Side-chain preferences of an antibody Fv against DNA polymerase III subunit chi

An aspartate, flanked by a proline and an arginine in a surface loop, lies at the centre of the site examined here on DNA polymerase III subunit chi from Ichthyocystis. The binder is an antibody Fv. Nothing has been assayed, and every structure and effect on binding is a model's prediction.

Target: MIYPEVLFCFNAPKRIFSACQIICEHYQKMPDRRTLVFCPSKSLANDLDNLLWRFQKMSFVPHSVYGSPVSDYTNVLIIHHRIDVFEGGTLVISIMDQLLENWERATKIVEIVSIDNNKEKSLARQRFCTYRKLCKNFNSIDLSKTDMT

Starting Fv: VH: DVQLQESGPSLVKPSQTLSLTCSVTGDSVSRNAWSWIRKFPGNRLEYMGFVLPNGKTRYNPSLKSRISITRDTSKNQYYLDLNSVTTEDTATYYCANARLAYWGQGTLVTVSA VL: DIVLTQSPATLSVTPGNSVSLSCRASQSVYRELHWYQQKSHESPRLLIKYASTRISGIPSRFSGSGSGTDFTLSINSVETEDFGMYFCQQINSFPRTFGGGTKLEIK

Modelled complex:
Amino acid sequence: MIYPEVLFCFNAPKRIFSACQIICEHYQKMPDRRTLVFCPSKSLANDLDNLLWRFQKMSFVPHSVYGSPVSDYTNVLIIHHRIDVFEGGTLVISIMDQLLENWERATKIVEIVSIDNNKEKSLARQRFCTYRKLCKNFNSIDLSKTDMT
Amino acid sequence: DVQLQESGPSLVKPSQTLSLTCSVTGDSVSRNAWSWIRKFPGNRLEYMGFVLPNGKTRYNPSLKSRISITRDTSKNQYYLDLNSVTTEDTATYYCANARLAYWGQGTLVTVSA
Amino acid sequence: DIVLTQSPATLSVTPGNSVSLSCRASQSVYRELHWYQQKSHESPRLLIKYASTRISGIPSRFSGSGSGTDFTLSINSVETEDFGMYFCQQINSFPRTFGGGTKLEIK
């Protein structure tokens, strides 16, 4: 079994801004890669959707809500319901507070963890430990340290 | 329903520039990423590169600086220019969307004196 | 560049029999591997995405398996319309690369 590559991004000031940056960066490099963006609520998914449409780093990143009639025409899919089984082999961007069901089927997982939420941090430590134990390619980034002297 | 159609010359002389057009219907050239692929004699496929909705491109390093992919959003077309061709560039050229789910029919370009 | 080696180069089969086509990557591509069919005078047709996910409209006799470096396309009960070229493609790394192909022909 080959476990995913995992990038664990913690201390994000605003998770949806970080998500948009990562979505745009990966789309520019690999526009043909399927990207699944998991959000814990409809409200946060709507905020991400609206921000992504106007995010200047990459004009018109094609995206849709998972399961819509147009989801076969876009590579970036936003998911805001309870975690269901997904077919792996793609980039997963998660701002969830729990380990995704069947997460080992992904090719790459990017976790984004908020700077300010203690419950989220506690749950994130559990996922961190799981990934570190199982994944050969595991890295972490402190998003609060973008200005390093 | 997305359709792609290649057009351009079928014969190009060595050292000249190979120029092809892809006409897209059913989708907007400015709203997605689009690619060029070629198939050599002997069935070897090569991914040449892509152009993004914002006009940025990424090319196979094997083509070095010889390749250029551009767009005309008003005509809903995108283009391949391959400079300084040799007989080794003889191939069937395909345009396709970035996911390679929709392909043009292909156009054979022969590079010969 | 990631090299994809397909074997065998040619596979002769009587319709009704089952076959397996191999694709081996020079380094891990995880599940980032697609399978295409190309018949004479046609454009490539995407069959299987991400190693094992069949594209809508592709017959259930086609299936894909594998991850990492070793991948298999299986065709159960080959039909006459299945003859042609089969290519694997990796999308883990840029540039995207294709295997050299397997020709499936009537025995």

Numbering is sequential along each chain rather than by an antibody scheme. Binder residues carry the prefix VH or VL, and unprefixed residues belong to the target. Initially, VH A33, VH F50 and VH L52 rest against P31, while VL R96 forms a salt bridge with the central aspartate, D32, and VL E32 forms one with R33. Each mutant is made from, and compared with, the best design so far, called the incumbent.

When VH R99F is introduced into the starting design, predicted binding improves. The CDR-H3 arginine packs against D32 and N75 and hydrogen-bonds to N75 and the D72 backbone. Phenylalanine gives up those bonds but extends the packing to Y73 and T74, and VL Y50 gains a hydrogen bond to the D32 backbone. Broader packing appears to outweigh the lost polar contacts, and this mutant becomes the incumbent.

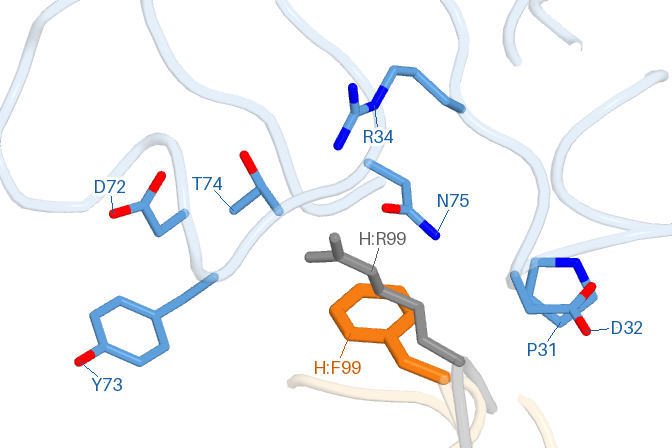
VH R99F near D32, Y73, T74 and N75, with the old side chain in gray, the new one in orange and target residues in blue. Each close-up shows one of several predicted models, with close polar atoms joined by dashes; the text counts only contacts that most of the models share.

With VH K56D + VL E32N, the binder is predicted to hold the target far less firmly. VH K56 only grazes Q28, and aspartate finds no lasting partner. In CDR-L1, asparagine keeps the glutamate's hydrogen bond to T107 but not its packing, and VL R31 loses its bond to the R105 backbone. Removing a negative charge near R33 may be costly, although the two substitutions cannot be separated.

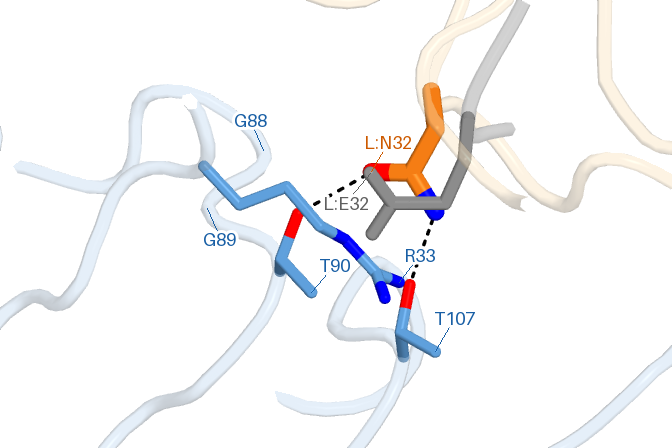
VL E32N near R33, T90 and T107.

The computed affinity conferred by VH F99Y + VL Y30R trails that of the incumbent by a wide margin. Tyrosine at VH 99 hydrogen-bonds to the Y73 backbone but no longer packs against Y73 or T74. Arginine at VL 30 bonds to the T107 backbone while abandoning the tyrosine's contact with I2. Both changes trade packing for a hydrogen bond, and either could be responsible.

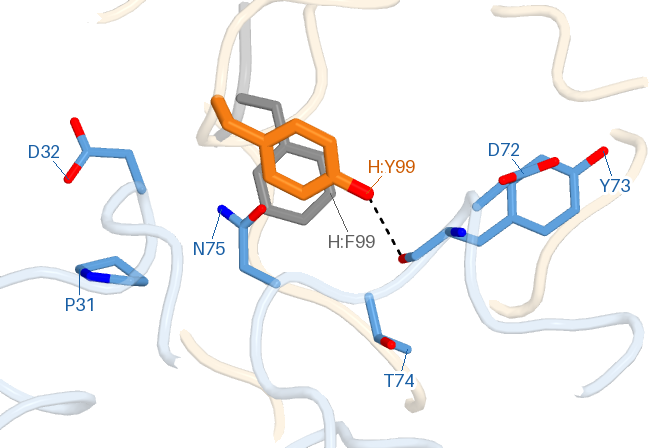
VH F99Y near D32, Y73, T74 and N75.

Introduced into the binder, VL R31S gives a lower predicted affinity. The CDR-L1 arginine reaches the R105 backbone, whereas the short serine merely brushes G89 and T107. The hydrogen bonds from VL E32 to T107 and from VL Y50 to the D32 backbone also disappear, suggesting that the long side chain helps to seat its neighbours.

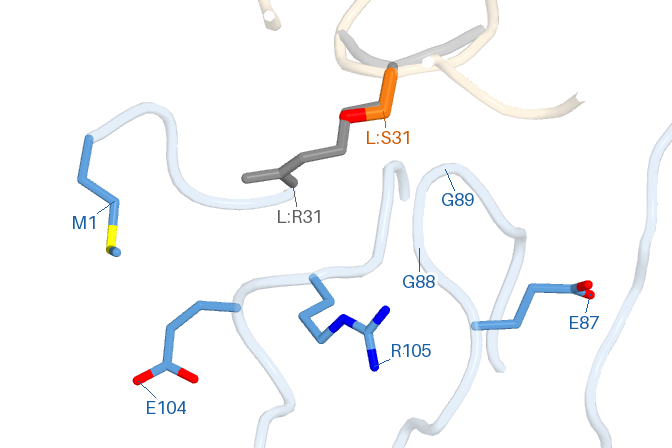
VL R31S near G88, G89 and R105.

For VH L52T + VL R31S, predicted affinity stays at about the incumbent's level. The serine again forfeits the bond to R105. In CDR-H2, leucine lies against Y27, Q28 and P31, while threonine contacts only Q28 but hydrogen-bonds to it. Since VL R31S alone is unfavourable, the threonine seems to compensate, perhaps through that bond. Neither substitution is carried forward.

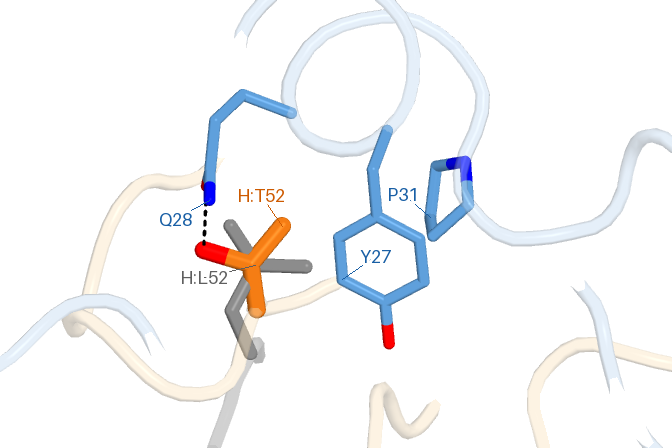
VH L52T near Y27, Q28 and P31.

When VH A98R + VL R96Y is introduced into the incumbent, modelled binding is greatly weakened. The mutant cannot be placed reliably on the target, so its contacts are unknown. Tyrosine cannot reproduce the salt bridge between VL R96 and D32, and arginine may be too bulky where VH A98 lightly meets P31 and D32.

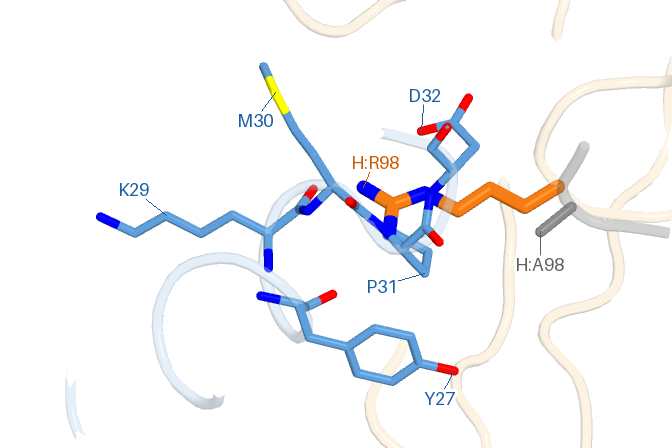
VH A98R near P31 and D32, with the mutant superimposed on the incumbent's pose.

With VH R58K + VL N92G, the binder is expected to hold the target less firmly. Lysine preserves the charge of VH R58 but not its hydrogen bond to the K29 backbone. Glycine in CDR-L3 loses the bond that the VL N92 backbone makes to R33 and only skims M30. Because that bond comes from the main chain, its loss may reflect a more flexible loop.

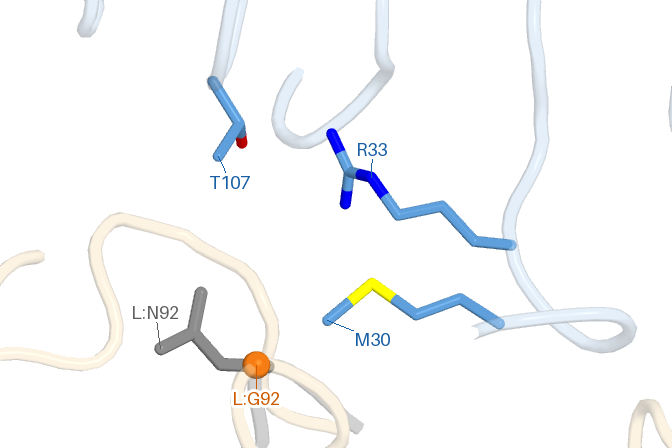
VL N92G near M30, R33 and T107.

The predicted affinity conferred by VL F94M falls below that of the incumbent. The CDR-L3 phenylalanine scarcely meets M30, and methionine is equally marginal beside K29. VL R31 loses its bond to the R105 backbone, but the local contacts do not explain the decline.

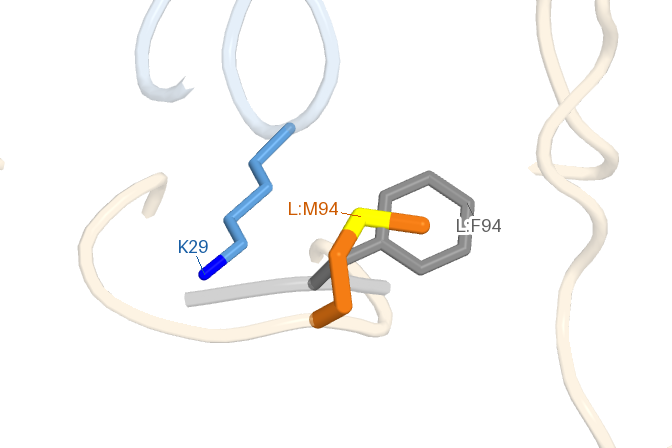
VL F94M near K29.

Introduced into the binder, VH N54T + VL Y50F gives a severely compromised affinity in the prediction. Threonine packs against S59, which the asparagine hardly reaches. In CDR-L2, VL Y50 hydrogen-bonds to the backbones of D32 and R34 and lies against R34 and G88, whereas phenylalanine contacts only G89. The missing hydroxyl is a plausible cause, though it is not tested alone.

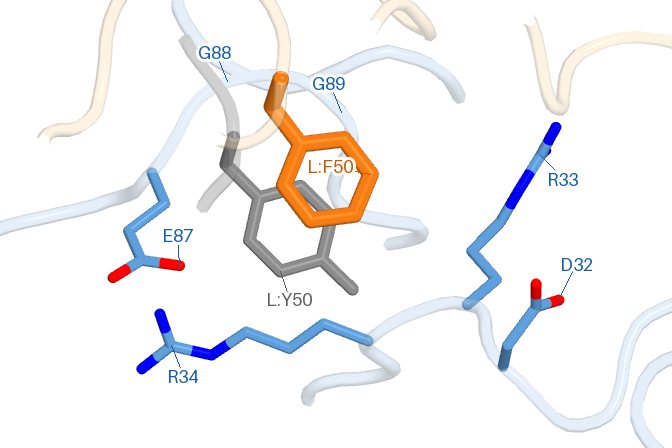
VL Y50F near D32, R34, G88 and G89.

For VH F50W + VH L52N, predicted affinity improves over the incumbent. Tryptophan keeps the phenylalanine's contact with P31 and also covers K29. Asparagine gives up the leucine's packing on Y27 and Q28, stays against P31 and hydrogen-bonds to the Q28 backbone, echoing the polar contact made by threonine. The interface also shifts: VH A98 settles against D32 and VH A101 against Y73, while VH R58 releases K29 and VH F99 draws back from D32. The larger ring and the new bond may both contribute, and the pair is carried forward in the new incumbent.

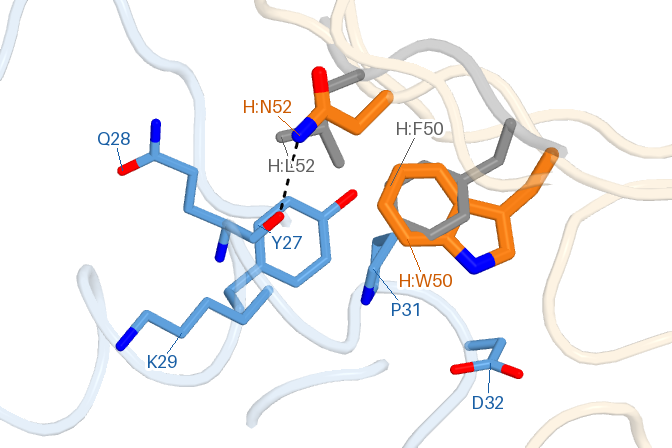
VH F50W + VH L52N near Q28, K29 and P31.

When VH F99V + VL S93D is introduced into this incumbent, predicted binding is much weaker. VH F99 now lies only loosely against D32, R34 and D72, and valine actually packs against D32. Aspartate loses the slight contact of VL S93 with R33. Elsewhere, VL E32 and VL Y50 lose their bonds to T90, and VL K49 its bond to the D72 backbone, so the cost may lie in a displaced light chain.

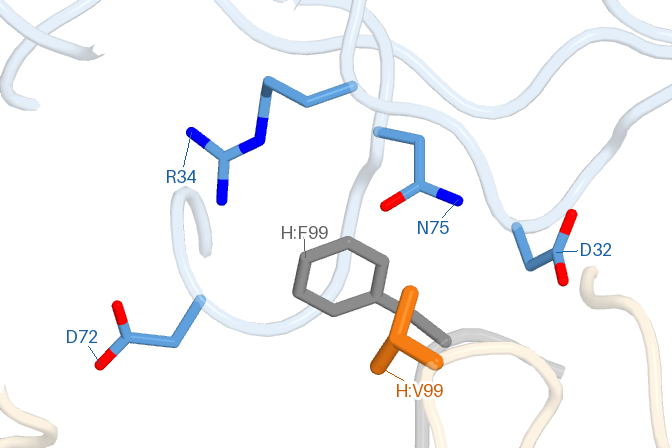
VH F99V near D32, R34 and D72.

With VH F99G + VL S56W, the modelled binder holds the target far less firmly. Glycine retains only a faint contact with D32. VL S56 hydrogen-bonds to D72 through both backbone and side chain, whereas tryptophan makes no persistent contact. The framework residue VL K49 also loses its salt bridge and hydrogen bond to D72. The loss of this polar cluster could explain the result, as could greater flexibility in CDR-H3.

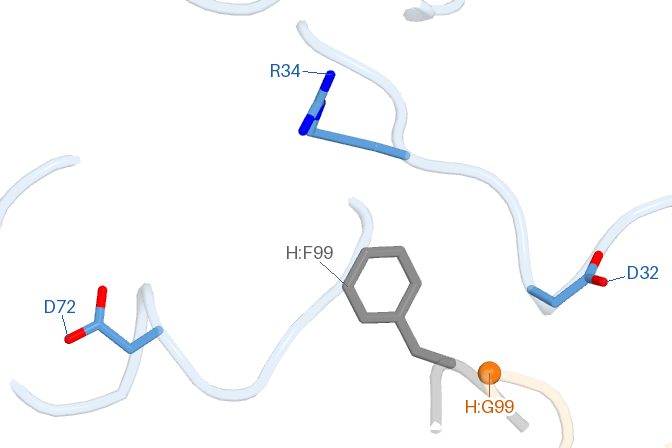
VH F99G near D32, R34 and D72.

The computed affinity conferred by VH N54K + VL Y50F lies far below that of the incumbent. VH N54 now hydrogen-bonds to S59, and lysine exchanges this for packing against Q28. Phenylalanine at VL 50 still packs extensively but cannot keep the tyrosine's bonds to T90 and the R34 backbone. The hydroxyl is again implicated, with the caveat that both mutants lacking it also alter VH N54.

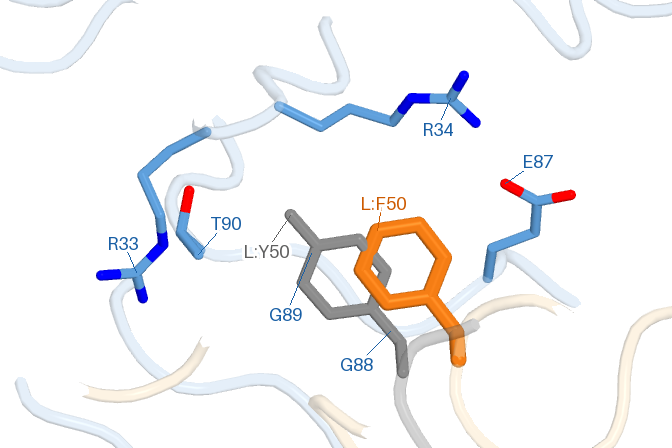
VL Y50F near R34, G88, G89 and T90.

Introduced into the binder, VH P53Y + VH A101V gives a sharply reduced predicted affinity. No dependable pose emerges. In the incumbent, VH P53 rests against Y27 and VH A101 against Y73. Larger side chains may crowd these target rings, and replacing the proline may also reshape CDR-H2.

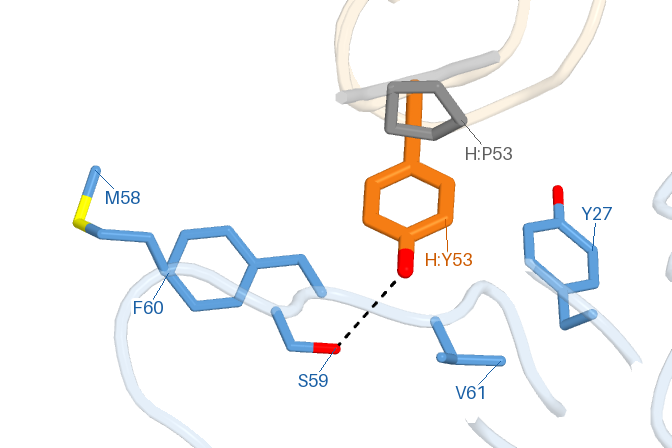
VH P53Y near Y27, S59 and F60.

For VH N52I + VH N54G, predicted affinity is diminished relative to the incumbent. Isoleucine restores leucine-like packing against Y27, Q28 and P31 but loses the bond to the Q28 backbone, and glycine gives up the bond to S59. VH A98 and VH A101 also part from D32 and Y73. Added hydrophobic contact apparently does not repay these losses.

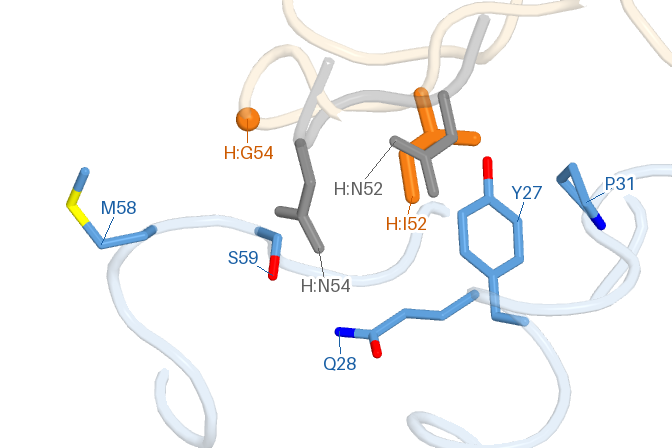
VH N52I + VH N54G near Y27, Q28, P31 and S59.

When VH A33V + VL Y30S is introduced into the incumbent, predicted binding is greatly weakened. The complex is too uncertain for contacts to be assigned. Valine may crowd P31, against which the CDR-H1 alanine fits, and serine is probably too small to span I2 and T107 as the tyrosine does.

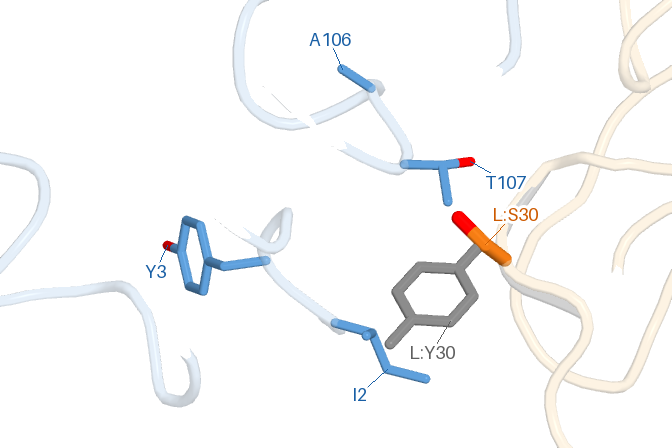
VL Y30S near I2 and T107, with the mutant superimposed on the incumbent's pose.

The best design overall carries VH F50W + VH L52N + VH R99F. It is predicted to bind far better than the starting Fv, with moderate confidence in the modelled interface.

Final Fv: VH: DVQLQESGPSLVKPSQTLSLTCSVTGDSVSRNAWSWIRKFPGNRLEYMGWVNPNGKTRYNPSLKSRISITRDTSKNQYYLDLNSVTTEDTATYYCANAFLAYWGQGTLVTVSA VL: DIVLTQSPATLSVTPGNSVSLSCRASQSVYRELHWYQQKSHESPRLLIKYASTRISGIPSRFSGSGSGTDFTLSINSVETEDFGMYFCQQINSFPRTFGGGTKLEIK

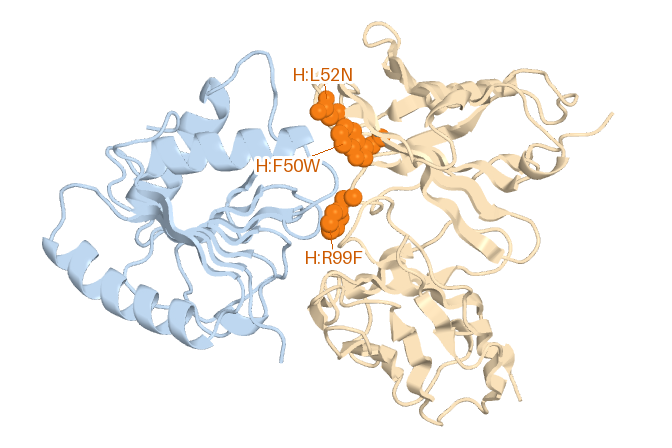
The final complex, with the target in pale blue, the binder in pale orange and side chains that differ from the start as orange spheres.

The predictions favour a binder that surrounds the P31 to R34 loop with complementary chemistry. Around P31, they favour a large aromatic at VH 50, a small hydrogen-bonding residue at VH 52 directed at Q28, and alanines at VH 33 and VH 98. The charges of D32 and R33 are met by VL R96 and VL E32. VL Y50 offers both a ring and a hydroxyl to R34 and the G88 to T90 loop, while VL K49 and VL S56 engage D72. At the edges, the preferred design keeps an aromatic at VL 30 against I2 and T107, a long arginine at VL 31 beside R105, and asparagine at VH 54 beside S59. Phenylalanine is favoured at VH 99, although its slight final contacts leave the reason uncertain.

The predictions discourage added bulk where alanine or proline meets P31, Y27 or Y73, removal of the partners of D32, R33 and D72, and loss of the VL Y50 hydroxyl. Most of these preferences rest on paired substitutions, so they are less certain for individual positions than those for VH F99, VL R31 and VL F94, each of which is favoured in a single-substitution comparison.